# Fitting a helical minibinder to a mixed hydrophobic and charged surface

This site posed a problem of mixed chemistry: exposed aromatic and aliphatic side chains lay beside aspartates, an arginine and open loop backbone. A binder had to cover the greasy groups without stranding their polar neighbours. The target was a peptidoglycan binding-like domain-containing protein from Streptomycetaceae, and the binder had 66 residues. All structures and outcomes here were computed, with nothing measured in a lab.

Target sequence: MTAKSFGRAVLAGAVAGTALLGLAGSASASDTAGYIGDGYANNSQAVWCVQHLINDVARNNNRATIDEDSIWGPQTKDQVLWFQAFVHVQPDGIVGPFTGDNILYRGDQKYGGKSGSCFAYVPSDSGLFE

Starting binder: MKERFMELLDKYIKPLSEFVQYYVENGLELTKEDVKEKAESIGDFSDEEIEKLDRYLKSMAKEMER

Folding the sequences together gives this model.
């Protein structure tokens, strides 16, 4: 029994199949990937990117920096809330594509920007950097 | 270019965010023509900057709809 090495449908069962089935009720399989905030996976590289790049903006705008410890906690959430108010959207503490584009665009261009290492970790869906 | 567009955004962000919020609150689709008309009423945006503004405000609208 060749492990049912068969069409993708079965091994969509290639592990991810069950996750897809589990998400039928949540209907948000892709939107929790890459978002950062309370209730999300909060990949440590993504959190560091948020912390570092927002600190770049904070430093230039009379806002104290926070520790860049890669841990999503109350200080990081407060910094995101500040940043969201700074860019004039409702501060909900969730880094989605708009907040993410602003973080990448306004922070330093070593880590931020389309060529920076944080581009892969921070949500974005527009060409703000083009 | 980056600095000038950011300077214009920061200068006009309050009326721009209010413009976007009006569309979102009323269930209206923000079109490129709407953005262009708004940018022309302000008067400082080049054609290239209007293209960037269109992408920016549409992303802002999506965030506000969340």

On binder helix 1, Met6 lay against target Tyr105 and Arg106, Asp10 paired with Arg106, and Ile13 and Ser17 touched His88. On binder helix 3, Tyr56, Met60 and Glu63 gathered around target Phe98, while the terminal Arg66 paired with target Asp92. Throughout, substitutions are in the binder, residues numbered above 66 are the target's, and "the template" means the best design so far.

## Helix 1 and the near end of helix 3

Lys2→Leu/Ser17→Gly yielded a binder predicted to grip the target less firmly than the starting template. Leu2 found target Phe129, but Gly17 nearly lost touch with His88, and binder Ile13 moved from His88 to Val87. Glycine also tends to loosen helices, though neither substitution was tested alone.

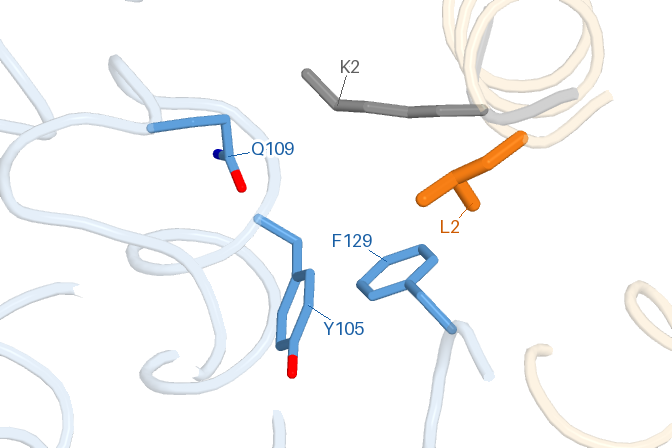
Lys2→Leu, with the old side chain in gray, the new one in orange, and target Tyr105, Gln109 and Phe129 in blue. In every panel, a dashed line is a polar contact in that particular model; the text follows the consensus of the predictions, so the two can differ.

When Ser46→Thr/Lys52→Gln was modeled, the complex was stabilized, and this mutant became the template. Lys52 had only grazed target Glu130, whereas Gln52 hydrogen-bonded to the backbone of Leu128. Loop position 46 made no lasting target contact either way. The new bond was a plausible cause, but a contribution from Thr46 could not be excluded.

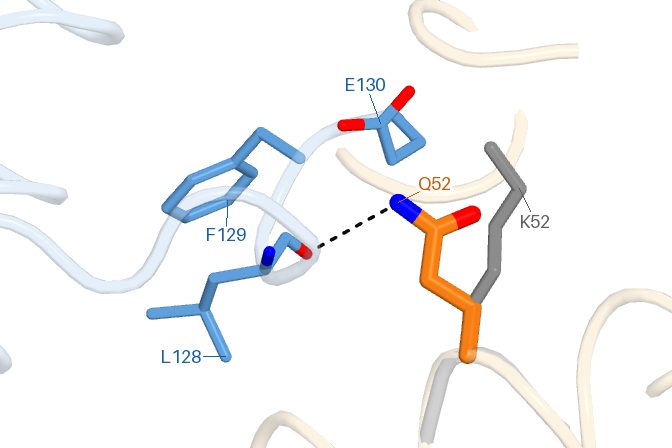
Lys52→Gln near target Leu128, Phe129 and Glu130, with the old binder laid onto the new pose.

## The chain ends and the Phe98 patch

Predicted binding with Lys2→Phe/Arg66→Tyr worsened sharply. In the template, Lys2 rested on target Tyr105 and Phe129, while Arg66 held both Asp92 and the Ile94 backbone. The mutant could not be placed reliably, so its contacts were unknown. Tyrosine cannot replace a salt bridge, which may have been part of the problem.

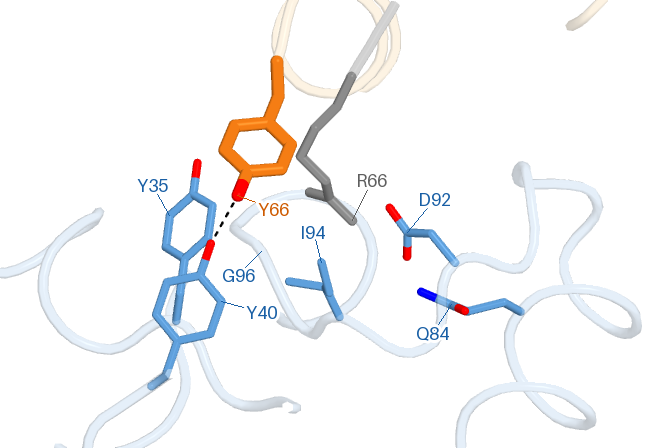
Arg66→Tyr among target residues including Tyr35, Asp92 and Ile94.

Upon Tyr56→Gln/Glu63→Arg, the complex was predicted to form far less readily, and no trustworthy arrangement emerged. Tyr56 had covered target Phe98, Leu128 and Phe129 while hydrogen-bonding to Asn102. Glu63 had bonded to Gln84 and Thr99. Either removing the ring or reversing the charge could have disrupted this patch.

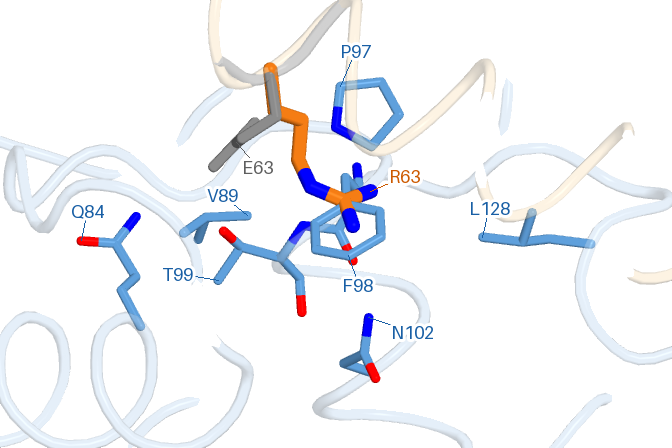
Edit Glu63→Arg laid onto the earlier design's pose, near target Gln84, Val89, Phe98 and Thr99.

With Ser59→Leu/Glu63→Tyr installed, the design was expected to be a much inferior binder. Both larger side chains contacted target Phe98, but the pose shifted. Tyr63 took over Ser59's hydrogen bond to Asp125, and the bonds to Gln84 and Thr99 disappeared. Binder Met60 also left Val89, and Arg66 lost Asp92, suggesting that the added bulk had displaced the helix.

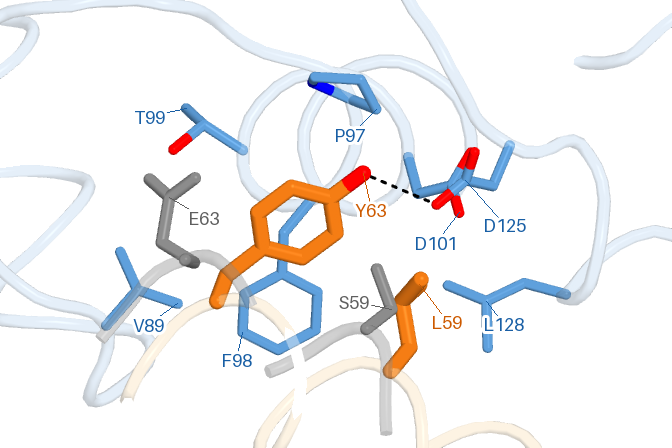
Ser59→Leu/Glu63→Tyr beside target Pro97, Phe98, Asp101 and Asp125.

For Lys2→Trp/Lys32→Glu, computed affinity diminished versus the template. Trp2 kept target Phe129 but exchanged Tyr105 for Glu130, while position 32 on helix 2 stayed off the interface. These contacts offered no clear explanation.

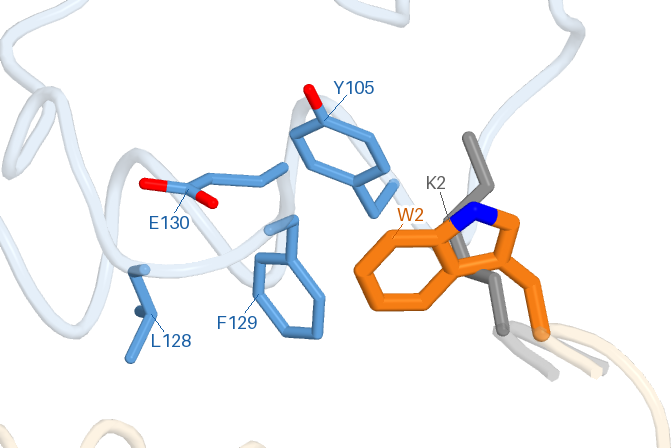
Lys2→Trp beside target Tyr105, Leu128, Phe129 and Glu130.

Ile13→Val/Tyr56→Phe gave a binder predicted to hold the target far less firmly, with no dependable placement. Valine shortened the side chain that had touched target His88, and phenylalanine lacked the hydroxyl that had bonded to Asn102. Either small deletion, or both, could have been responsible.

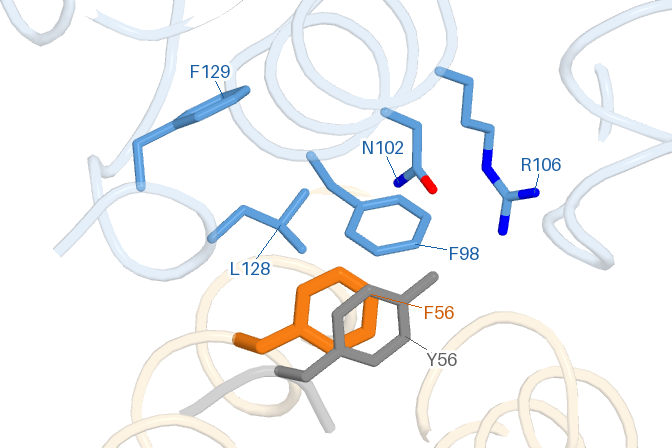
Tyr56→Phe among target Phe98, Asn102, Leu128 and Phe129.

When Ser59→Arg was modeled alone, the complex was strongly destabilized. Arginine might have seemed a natural partner for target Asp125, but it lay against Phe98 and Leu128, forming no salt bridge to replace serine's hydrogen bond. Binder Glu63, one turn along, lost Val89 and Thr99. Position 59 apparently suited a small polar group.

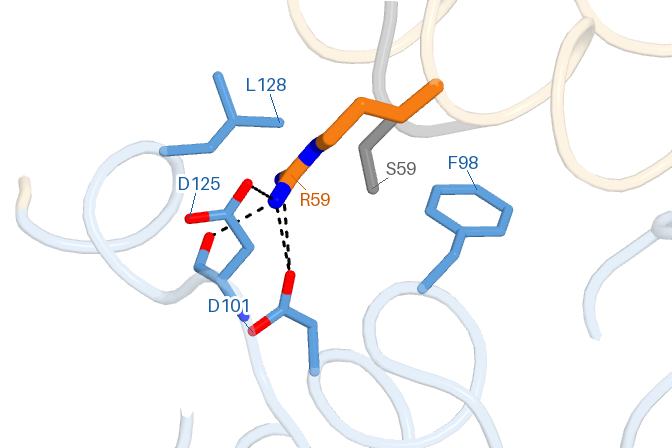
Ser59→Arg beside target Phe98, Asp101, Asp125 and Leu128.

## The His88 edge and the acidic loops

Predicted binding with Ile13→Leu improved, and the substitution joined the template. Isoleucine had touched only target His88, whereas leucine reached Val87 too. Binder Lys14, Arg55 and Tyr56 gained packing against His88, Ser126 and Asn102, respectively, although some contacts elsewhere lapsed. Moving the branch outward probably fitted this edge better, and leucine is also the better helix former.

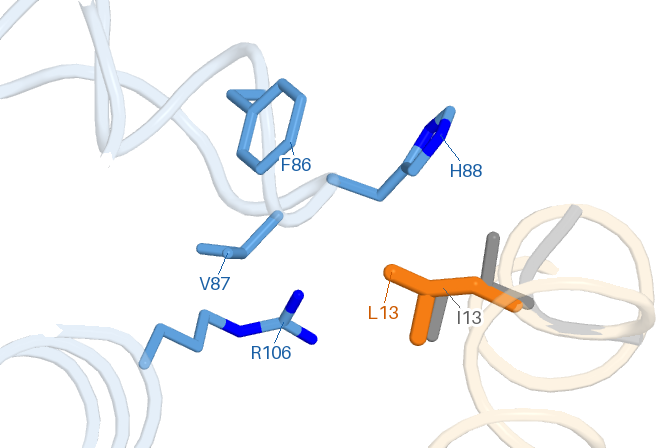
Ile13→Leu near target Phe86, Val87, His88 and Arg106.

Upon Leu13→Thr/Ser59→Met, the modeled complex formed much less readily. Thr13 kept target His88 but gave up Val87. Met59 spread across Phe98, Asp101, Asp125 and Leu128 without serine's hydrogen bond, and neighbouring Met60 lost Val89. The result fitted the earlier trends at both positions without separating their effects.

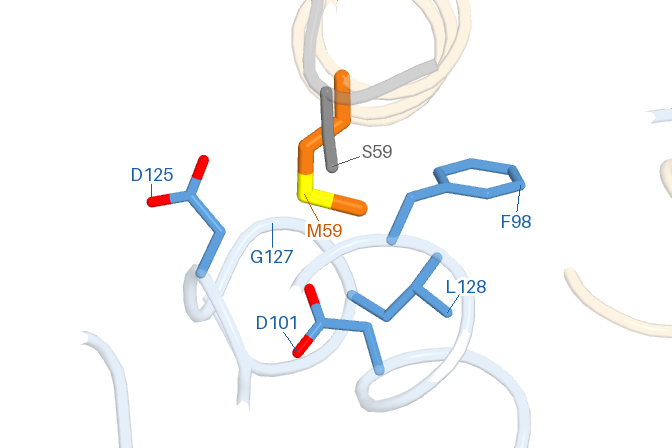
Ser59→Met beside target Phe98, Asp101, Asp125 and Leu128.

With Phe5→Val/Arg66→Lys in place, the mutant was predicted to be an inferior binder. Lys66 preserved the salt bridge to target Asp92 but lost the packing and backbone bond at Ile94, which arginine's broader guanidinium group had managed simultaneously. Phe5 had merely brushed Leu128, though shrinking it might have disturbed the binder's own packing.

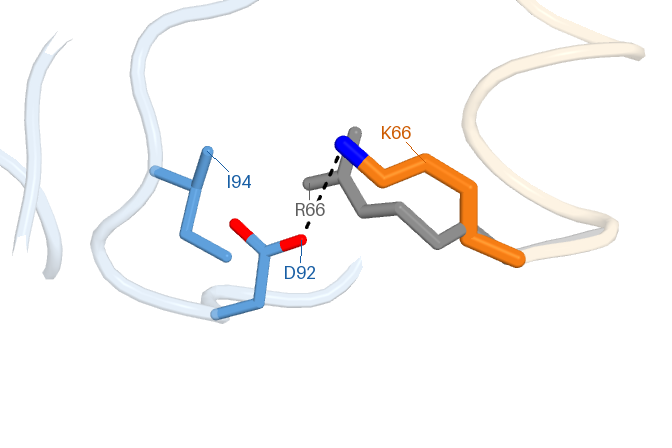
Arg66→Lys near target Asp92 and Ile94, with the old binder laid onto the new pose.

For Arg55→Lys, predicted affinity fell below the template's. Lysine gained a salt bridge to target Glu130 but surrendered arginine's packing and backbone hydrogen bond at Ser126. Binder Met6 also moved from Tyr105 to Phe129. Surface ion pairs compete with water, so the new one may have been poor compensation.

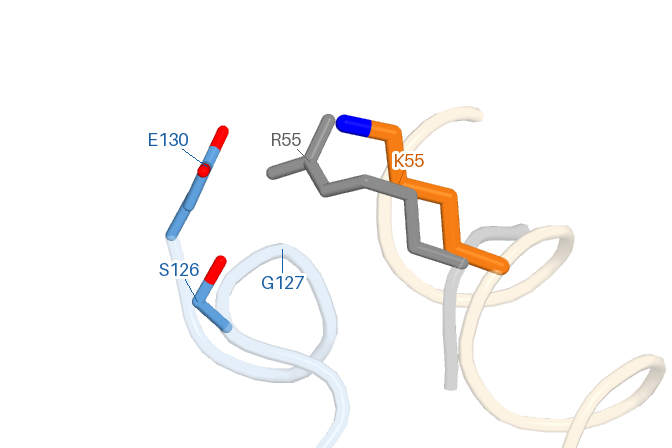
Arg55→Lys beside target Ser126, Gly127 and Glu130.

## The far end of helix 3

Met64→Leu produced a binder expected to grip far less firmly. Methionine had only skimmed target His88 and Val89. Leucine settled against Val89, while binder Met60 lost that same partner and Arg55 lost its packing on Ser126. The branched side chain may have nudged helix 3 out of position, although these modest changes did not fully explain so large a drop.

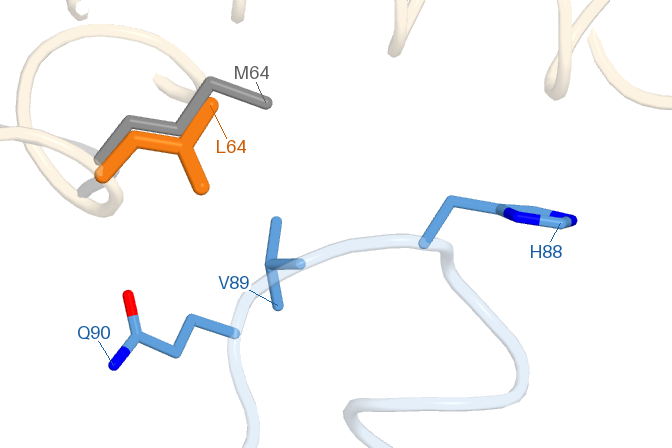
Met64→Leu near target His88, Val89 and Gln90.

When Glu63→Ala/Arg66→Lys was modeled, the complex was greatly destabilized. Alanine removed a negative charge close to target Asp92, but also the Thr99 hydrogen bond and Val89 packing. This time Lys66 lost Asp92 as well as Ile94, only grazing target Tyr35, and binder Met60 left Val89. Since the earlier Lys66 mutant had suffered less, Glu63 probably contributed more than its repulsion cost.

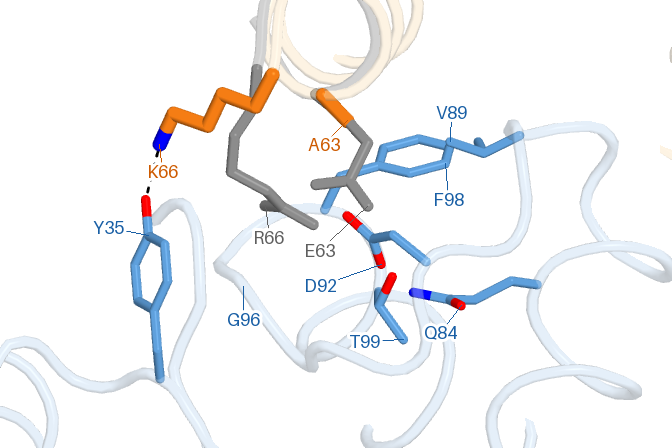
Glu63→Ala/Arg66→Lys among target Tyr35, Val89, Asp92, Phe98 and Thr99.

## Helix 1 and the binder's periphery

Computed binding with Met6→Phe worsened. The ring kept target Tyr105 but traded Arg106 for Phe129, and binder Ser59 lost its bond to Asp125. Flexible methionine may have fitted this spot better than a rigid ring, despite the mutant's new packing elsewhere.

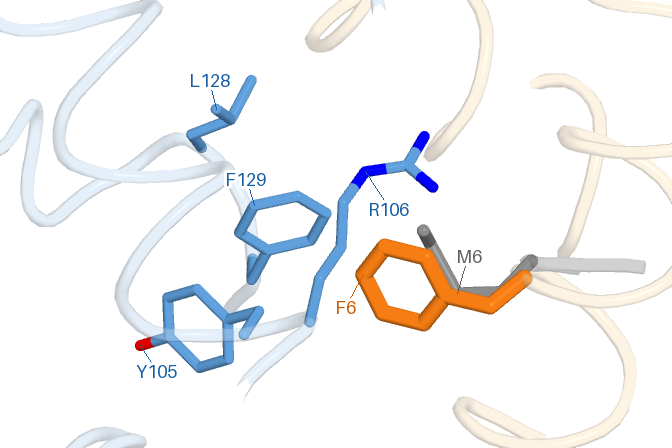
Met6→Phe beside target Tyr105, Arg106, Leu128 and Phe129.

Upon Tyr12→Asn/Ser41→Glu, the complex was predicted to form more readily, and both substitutions were kept. Neither position, on helices 1 and 2 respectively, contacted the target steadily before or after. Binder Ser17 gained a hydrogen bond to the His88 backbone, but so had it in the Met64→Leu mutant. The benefit was presumably indirect, and the contacts left it largely unexplained.

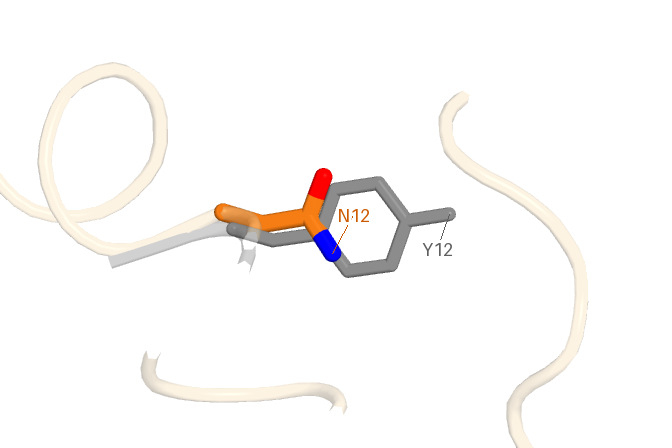
Tyr12→Asn, with no target residue close enough to be drawn.

## The whole interface

That mutant was the best overall, carrying Tyr12→Asn/Ile13→Leu/Ser41→Glu/Ser46→Thr/Lys52→Gln. Its interface was confidently modeled, and it was predicted to bind far better than the starting design.

Final binder: MKERFMELLDKNLKPLSEFVQYYVENGLELTKEDVKEKAEEIGDFTDEEIEQLDRYLKSMAKEMER

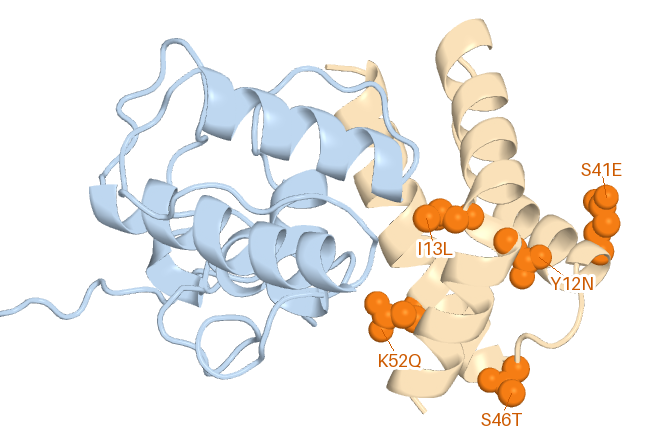
The final complex, with the target pale blue, the binder pale orange and side chains that differ from the start as orange spheres.

The predictions favored a hydrophobic centre held in register by hydrogen bonds. On the binder, Tyr56 and Met60 covered target Phe98, while Tyr56 bonded to Asn102, a small Ser59 to Asp125 and Glu63 to Thr99. Arginines at 55 and 66 and glutamine at 52 reached target backbone, with Arg66 also pairing with Asp92. Helix 1 did best with leucine at 13 against Val87 and His88, serine at 17 and flexible methionine at 6. Its Asp10 salt bridge to Arg106 persisted, though that residue was never varied.

Single substitutions argued against arginine at 59, lysine at 55, leucine at 64 and phenylalanine at 6. Paired ones cautioned, less directly, against other bulky groups at 59 and against replacing Tyr56, Glu63 or Arg66. Wherever Met60 was seen to leave Val89, predicted binding fell sharply, so the models favored preserving that fit over adding bulk beside it.